Target, an ABM domain-containing protein: MSVMVIACYRPKPGKDAELLALMKTHLPTLRAEGLVGEGPALCGRAGDGTFVEVFAWKSQEAIDAAHENPAVQEMWGAYAEVCDYVTIGDLAEAKQMFSPFTPVDLS

Starting binder, a nanobody (VHH): EVQLVESGGGLVQPGRSLTLSCAASGFTFDDLYMGWYRQAPGKQRELVAAIRGGSTTYADSVKGRFTISRDNAKNSIYLQMNSLRPEDTALYYCAASESRYGPMRYWGQGTQVTVSS

Computed backbone of the complex, before any changes:
Amino acid sequence: MSVMVIACYRPKPGKDAELLALMKTHLPTLRAEGLVGEGPALCGRAGDGTFVEVFAWKSQEAIDAAHENPAVQEMWGAYAEVCDYVTIGDLAEAKQMFSPFTPVDLS
Amino acid sequence: EVQLVESGGGLVQPGRSLTLSCAASGFTFDDLYMGWYRQAPGKQRELVAAIRGGSTTYADSVKGRFTISRDNAKNSIYLQMNSLRPEDTALYYCAASESRYGPMRYWGQGTQVTVSS
């Protein structure tokens, strides 16, 4: 069964451009490894500068496989150098009934 | 604050066994996704084994030789490493997250395992 997730990436100081460049490769990498479907991610930016990406894992097995996948682990290793992972609940926008984010074009 | 402390690393001869331990603190969640990763010099960090609830996952290179286990009363996971090979030489990290749906969020300092004749 597919699983939709909200991933929140808070860039480290001075790393906004590097994080954005990595984010442009995120779904293409996961798709090339067969872990997500064909749909695009939705991406936005919170007022505090955190990037928000909504996408769906293909299945529970795909999530498990991602943790073993060398290409995915390399990519996530690069993310760890440029951002901190935070939760949607850490964002002020999450308290609004329609959480507003400024759109970010990953294409 | 979440803390992960590894122990049990050392120098061992090929074919021998070693047990790694990782104690977790600062979590309020019952069912952490936890695992062991390793990084050899000049190589990318790779998953060795992971555990959540009763489910376990192993890298192909260690299946049949390594066993991950969990003791919930001690908030600890273990890695039993049997039939060790020189290729298993690496810095072994404990990792954890509240969620399996993305990368591991918390990391220990690592414990060195060296397999040498």
């Amino acid at each position: 069964m597919s699983v939709m997730v909200i991933a929140c990436y808070r860039p480290k100081p001075g790393k906004d451009a590097e994080l954005l460049a990595l984010m442009k490769t995120h779904l293409p990498t996961l798709r090339a490894e067969g872990l997500v479907g064909e749909g695009p991610a939705l991406c936005g930016r919170a007022g505090d500068g955190t990037f928000v990406e909504v996408f769906a894992w293909k299945s529970q097995e795909a999530i498990d496989a991602a943790h073993e996948n060398p290409a995915v682990q390399e990519m996530w290793g690069a993310y760890a150098e440029v951002c901190d992972y935070v939760t949607i609940g850490d964002l002020a926008e999450a308290k609004q009934m329609f959480s507003p984010f400024t759109p970010v074009d990953l294409s | 604050e979440v803390q992960l402390v590894e122990s049990g690393g050392g120098l061992v001869q090929p074919g021998r066994s070693l047990t790694l331990s990782c104690a977790a603190s600062g979590f309020t969640f019952d069912d952490l996704y936890m695992g062991w990763y390793r990084q050899a010099p000049g190589k990318q960090r790779e998953l060795v084994a992971a555990i959540r609830g009763g489910s376990t996952t192993y890298a192909d290179s260690v299946k049949g030789r390594f066993t991950i286990s969990r003791d919930n009363a001690k908030n600890s996971i273990y890695l039993q490493m049997n039939s060790l090979r020189p290729e298993d030489t690496a810095l072994y990290y404990c990792a954890a997250s509240e969620s399996r749906y993305g990368p591991m969020r918390y990391w220990g300092q690592g414990t060195q395992v060296t397999v040498s004749s």

The site combines target helices, which carry I63, D64, H67, E68 and W76, with strands carrying V3, V5, W57 and Y85. The nanobody meets it mainly through CDR3 residues R100 to P103, helped by Y33 in CDR1 and by framework residues Q44 and L47. Numbering is sequential along each chain and follows no antibody scheme.

All structures and changes in binding described here are computed, not measured. Each mutant is compared with its parent, the best design up to that point.

## Mutant 1: D30S

In models of the complex, the D30S mutant binds about as favorably as the parent. Neither aspartate nor serine at this CDR1 position makes lasting contact with the target, which probably explains why losing the charge matters little. The parent is kept.

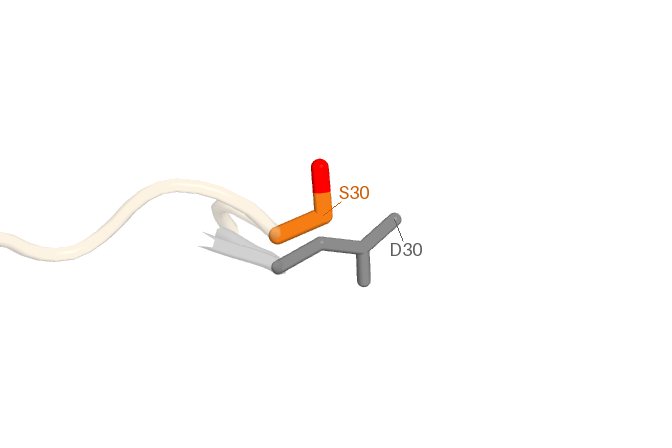
D30S, with no target residue near enough to draw; close-ups show the old side chain in gray, the new one in orange and target residues in blue. The close-ups each come from a single predicted structure, whose polar contacts are dashed; the discussion ignores those that don't recur across predictions.

## Mutant 2: G102A and R105K

The pair G102A and R105K is predicted to destabilize binding. In the parent's CDR3, the G102 backbone hydrogen-bonds to target H67, while R105 only grazes target Y85, V86, T87 and D90. The mutant cannot be placed reliably on the target, and neither mutation can be blamed alone. Both are dropped.

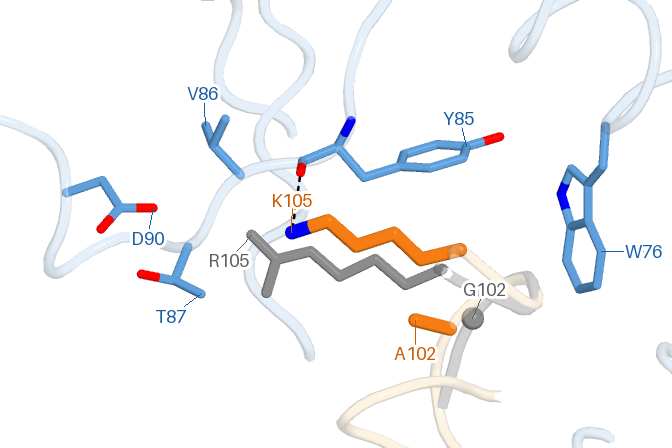
R105K and G102A, with target W76, Y85, V86, T87 and D90.

## Mutant 3: Y101A

When Y101A is put into the binder, predicted affinity holds. The CDR3 tyrosine lies against target V3, V5 and I63, and its backbone hydrogen-bonds to target W57. Alanine gives up the packing but keeps the bond, suggesting that the ring is dispensable in this parent. Elsewhere, binder R105 settles against target Y85 and binder Q44 leaves target E74. The mutation is not retained.

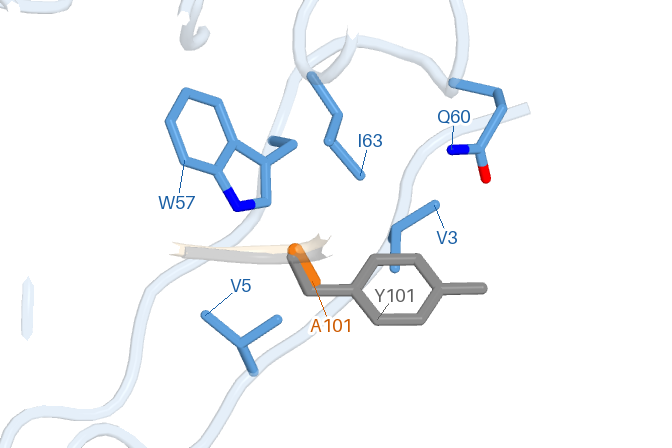
Y101A, with target V3, V5, W57, Q60 and I63.

## Mutant 4: P103M

The computed outcome for P103M, relative to the parent, is a large loss. This CDR3 proline rests against the aromatic target residues W76 and Y85, whereas the methionine mutant has no dependable binding geometry. A long, flexible side chain may be a poor substitute for a compact ring that also restrains the loop. Proline stays.

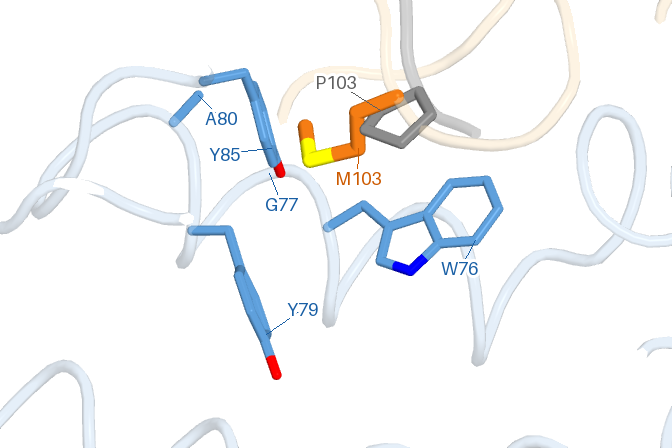
P103M, with target W76, G77, Y79, A80 and Y85.

## Mutant 5: P103I

If P103I is introduced, binding is expected to weaken greatly. Again, no well-defined complex emerges. Isoleucine and methionine are both hydrophobic, so the surface formed by target W76 and Y85 seems to need more than nonpolar character, perhaps proline's shape or backbone restraint. The parent stands.

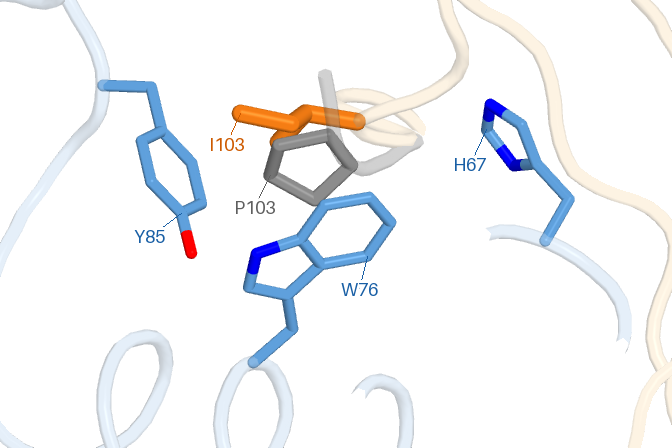
P103I laid onto the parent's pose, with target H67, W76 and Y85.

## Mutant 6: Y33R and G102A

With Y33R and G102A, predicted affinity is severely compromised. Both original residues engage target H67, Y33 through packing and G102 through its backbone. The mutant's placement is uncertain. Adding a charge and a methyl group around the same histidine could disturb both contacts, but the effects cannot be separated. Neither mutation is kept.

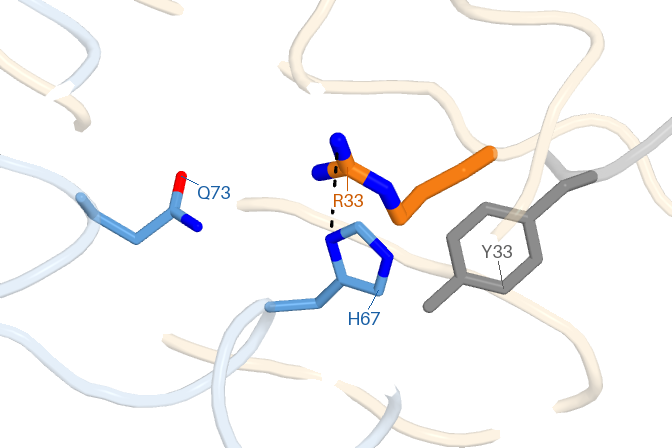
Y33R, with target H67 and Q73.

## Mutant 7: Y33F and Y101L

The mutant carrying Y33F and Y101L is modelled to bind about as well as the parent. F33 still lies against target H67. L101 preserves the nonpolar contacts with target V3, V5 and I63, along with the backbone bond to W57. Neither tyrosine hydroxyl appears necessary here, but the parent is unchanged.

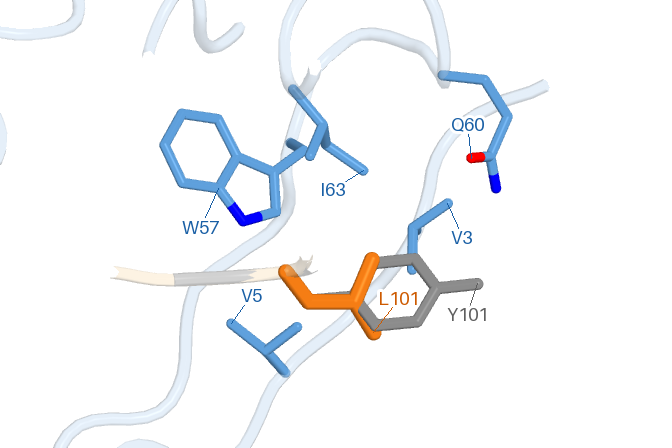
Y101L, with target V3, V5, W57, Q60 and I63.

## Mutant 8: Y101I and G102W

Together, Y101I and G102W are predicted to be strongly destabilizing for binding. The parent uses these positions for backbone bonds to target W57 and H67, and the mutant finds no convincing fit. Tryptophan may crowd a space suited to glycine, although the branched isoleucine could also contribute. Both are discarded.

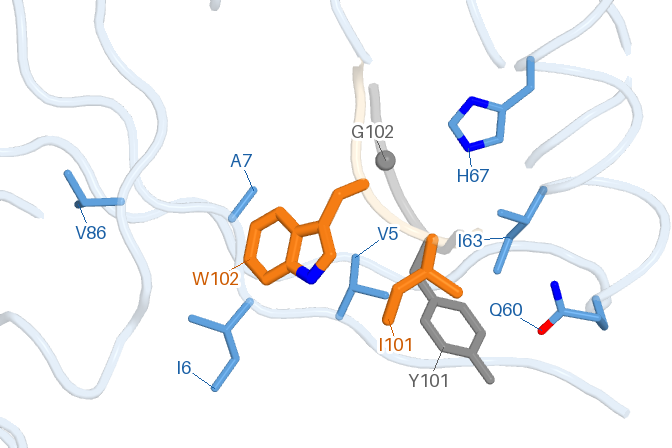
Y101I and G102W, with target residues including V5, I63 and H67.

## Mutant 9: R105V

When R105V is put into CDR3, predicted affinity rises. Arginine only brushes the target around Y85, whereas valine packs against that tyrosine. A short nonpolar side chain plausibly suits the aromatic surface better.

The interface also shifts. Binder Y33 gains hydrogen bonds to target Q60 and the D64 backbone, plus packing against I63. Binder L47 and R100 lose contacts with target H67, and Y101 leaves target V5. The benefit may partly reflect this rearrangement. The R105V mutant becomes the parent.

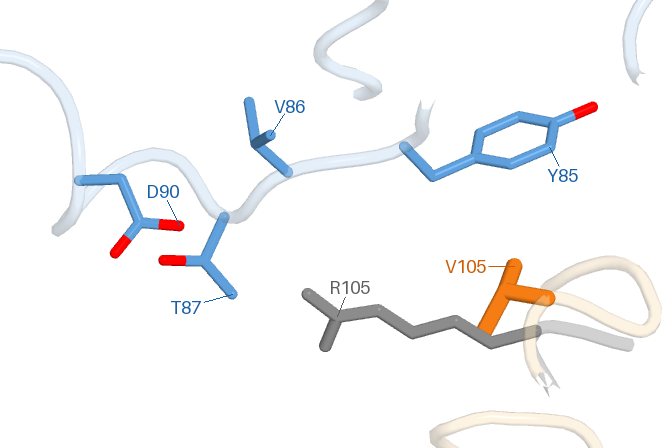
R105V, with target Y85, V86, T87 and D90.

## Mutant 10: T57R and V105R

The computed outcome for T57R with the reversion V105R is a loss. In CDR2, T57 rests against target E68, and its arginine replacement forms salt bridges with both D64 and E68. However, position 105 now scarcely reaches target Y85, and binder Y33 loses its newly gained contacts, while L47 and R100 return to target H67. The salt bridges apparently do not offset this return toward the starting arrangement, though T57R is not tested alone. The parent is kept.

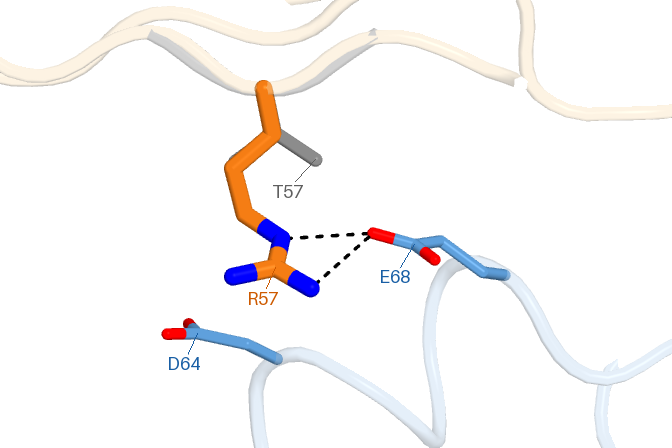
T57R, with the parent laid onto the new pose beside target D64 and E68.

## Mutant 11: R100L

If R100L is introduced, binding is expected to weaken. In this parent, R100 packs against target Q60 and makes a backbone hydrogen bond to it. Leucine makes only glancing contact with Q60 and I63, and binder Y33 loses its contacts with both. Although binder Y101 gains packing on target V5 and I63, the shorter, nonpolar residue seems less able to support the contacts around Q60. Arginine stays.

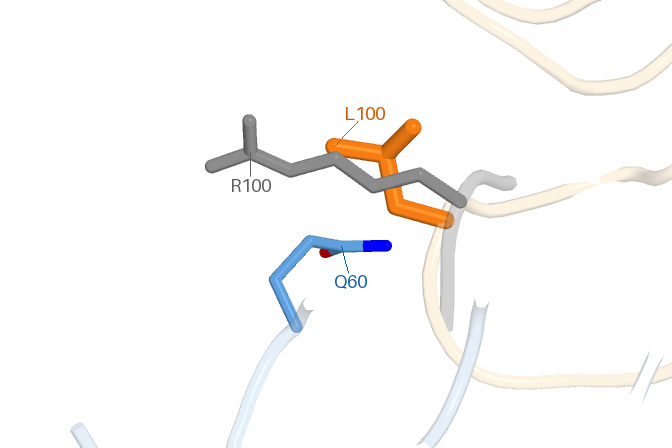
R100L, with target Q60.

## Mutant 12: R100Y and G102S

With R100Y and G102S, predicted affinity is reduced. Y100 packs along target Q60, I63, D64 and H67 and hydrogen-bonds to that helix, and the binder's framework gains contacts too. Yet S102 loses glycine's backbone bond to target H67, and binder Y33 loses its bonds to target Q60 and D64 and its packing on I63. These losses may outweigh the gains, but neither mutation is isolated. Both are dropped.

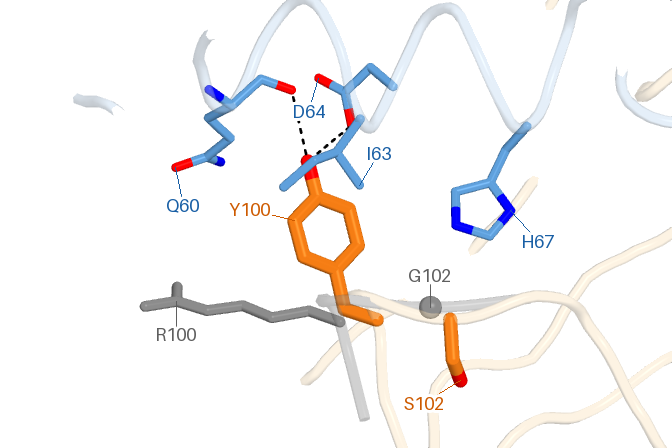
R100Y and G102S, with target Q60, I63, D64 and H67.

## Mutant 13: Y101L

In models of the complex, the Y101L mutant binds far less favorably than the parent. Y101 touches target V3 and bonds through its backbone to W57, while the leucine mutant has no trustworthy placement. The same mutation is tolerated in mutant 7, alongside F33 and R105. Its effect therefore seems to depend on the surrounding sequence, in a way the contacts do not explain. Tyrosine stays.

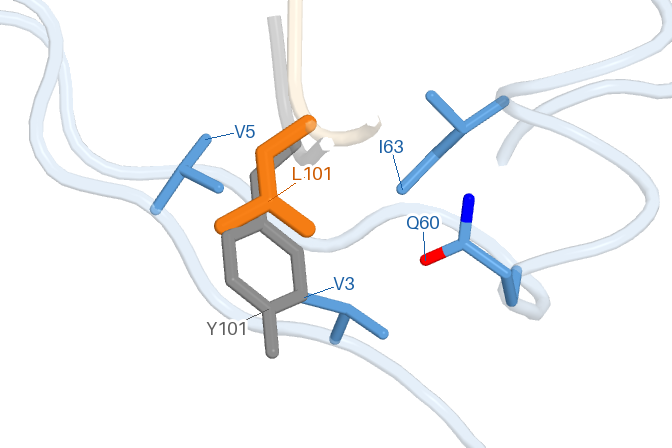
Y101L, with target V3, V5, Q60 and I63.

## Mutant 14: D30S and T57N

The combination of D30S and T57N is predicted to stabilize binding. Position 30 still has no steady target contact, N57 packs against target E68 as threonine does, and binder M104 gains contact with target H67. The earlier neutral result for D30S points toward T57N, although that result comes from a different parent. Both mutations pass into the new parent.

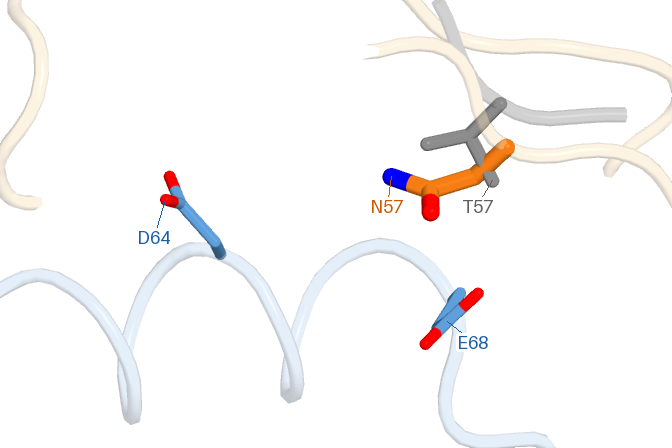
T57N, with target D64 and E68.

## Mutant 15: Y101W

When Y101W is put into the binder, predicted affinity falls. Tryptophan keeps the contacts with target V3 and W57 and also reaches Q60 and I63. Meanwhile, binder Y33 loses packing on target I63, binder Y37 loses packing on target Q73, and R100 loses its backbone bond to target Q60. The larger ring may gain its contacts by displacing its neighbors. The parent stands.

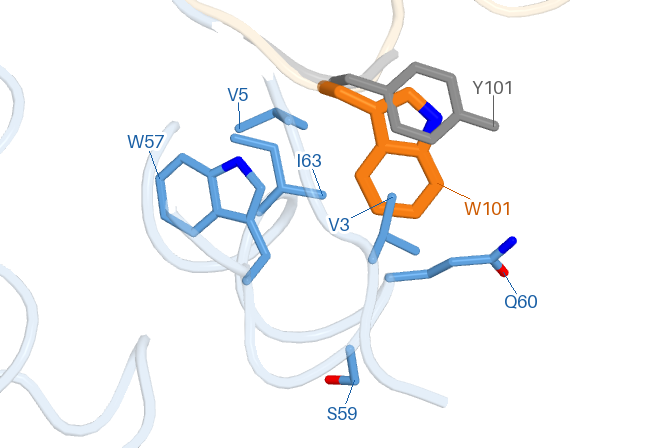
Y101W, with target V3, V5, W57, S59, Q60 and I63.

## Mutant 16: Y58K

The computed outcome for Y58K, relative to the parent, is a gain. Neither tyrosine nor lysine at this CDR2 position touches the target consistently, so direct contacts do not explain the result. The mutation is retained.

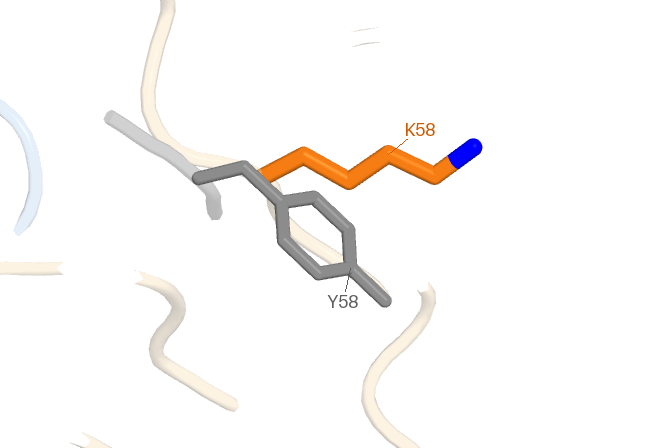
Y58K, with no target residue near enough to draw.

## The resulting design

The best design carries D30S, T57N, Y58K and R105V. It is predicted to bind far better than the starting nanobody, and its interface is modelled with confidence.

Final sequence: EVQLVESGGGLVQPGRSLTLSCAASGFTFSDLYMGWYRQAPGKQRELVAAIRGGSTNKADSVKGRFTISRDNAKNSIYLQMNSLRPEDTALYYCAASESRYGPMVYWGQGTQVTVSS

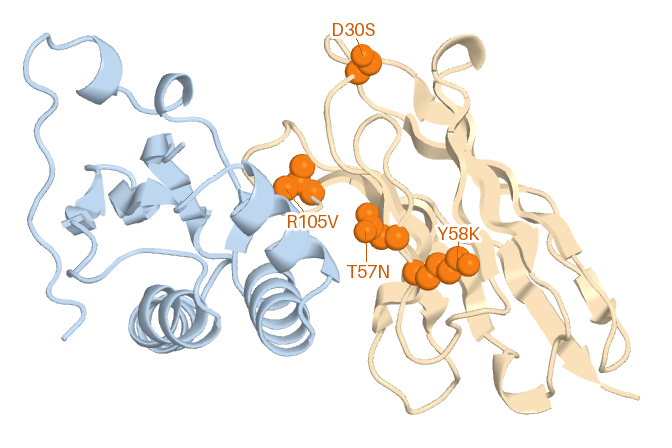
The whole final complex, with the target in pale blue, the binder in pale orange and side chains that differ from the start as orange spheres.

Against this target, the predictions favor a CDR3 that combines backbone hydrogen bonds with compact nonpolar packing. Binder R100, Y101 and G102 bond through their backbones to target Q60, W57 and H67, respectively. P103 fits against target W76 and Y85, M104 meets H67, and a small hydrophobic residue, valine, suits position 105 beside Y85. Arginine is preferred to leucine at 100. Tyrosine is the safest choice at 101, where smaller residues are tolerated only in mutants of the starting design.

Outside CDR3, the favored design presents polar groups to the target's helices. Binder Y33 packs against target I63, D64 and H67 while hydrogen-bonding to Q60 and D64. Binder R52 forms a salt bridge with target D64, N57 lies against target E68, and framework residues Y37 and L47 meet target Q73.

The predictions argue against replacing P103, enlarging Y101 to tryptophan or restoring arginine at 105. They also favor keeping G102, since every mutant lacking it fares worse, although each carries a second mutation. New salt bridges or aromatic contacts bring no predicted benefit in the mutants that also lose contacts made by Y33.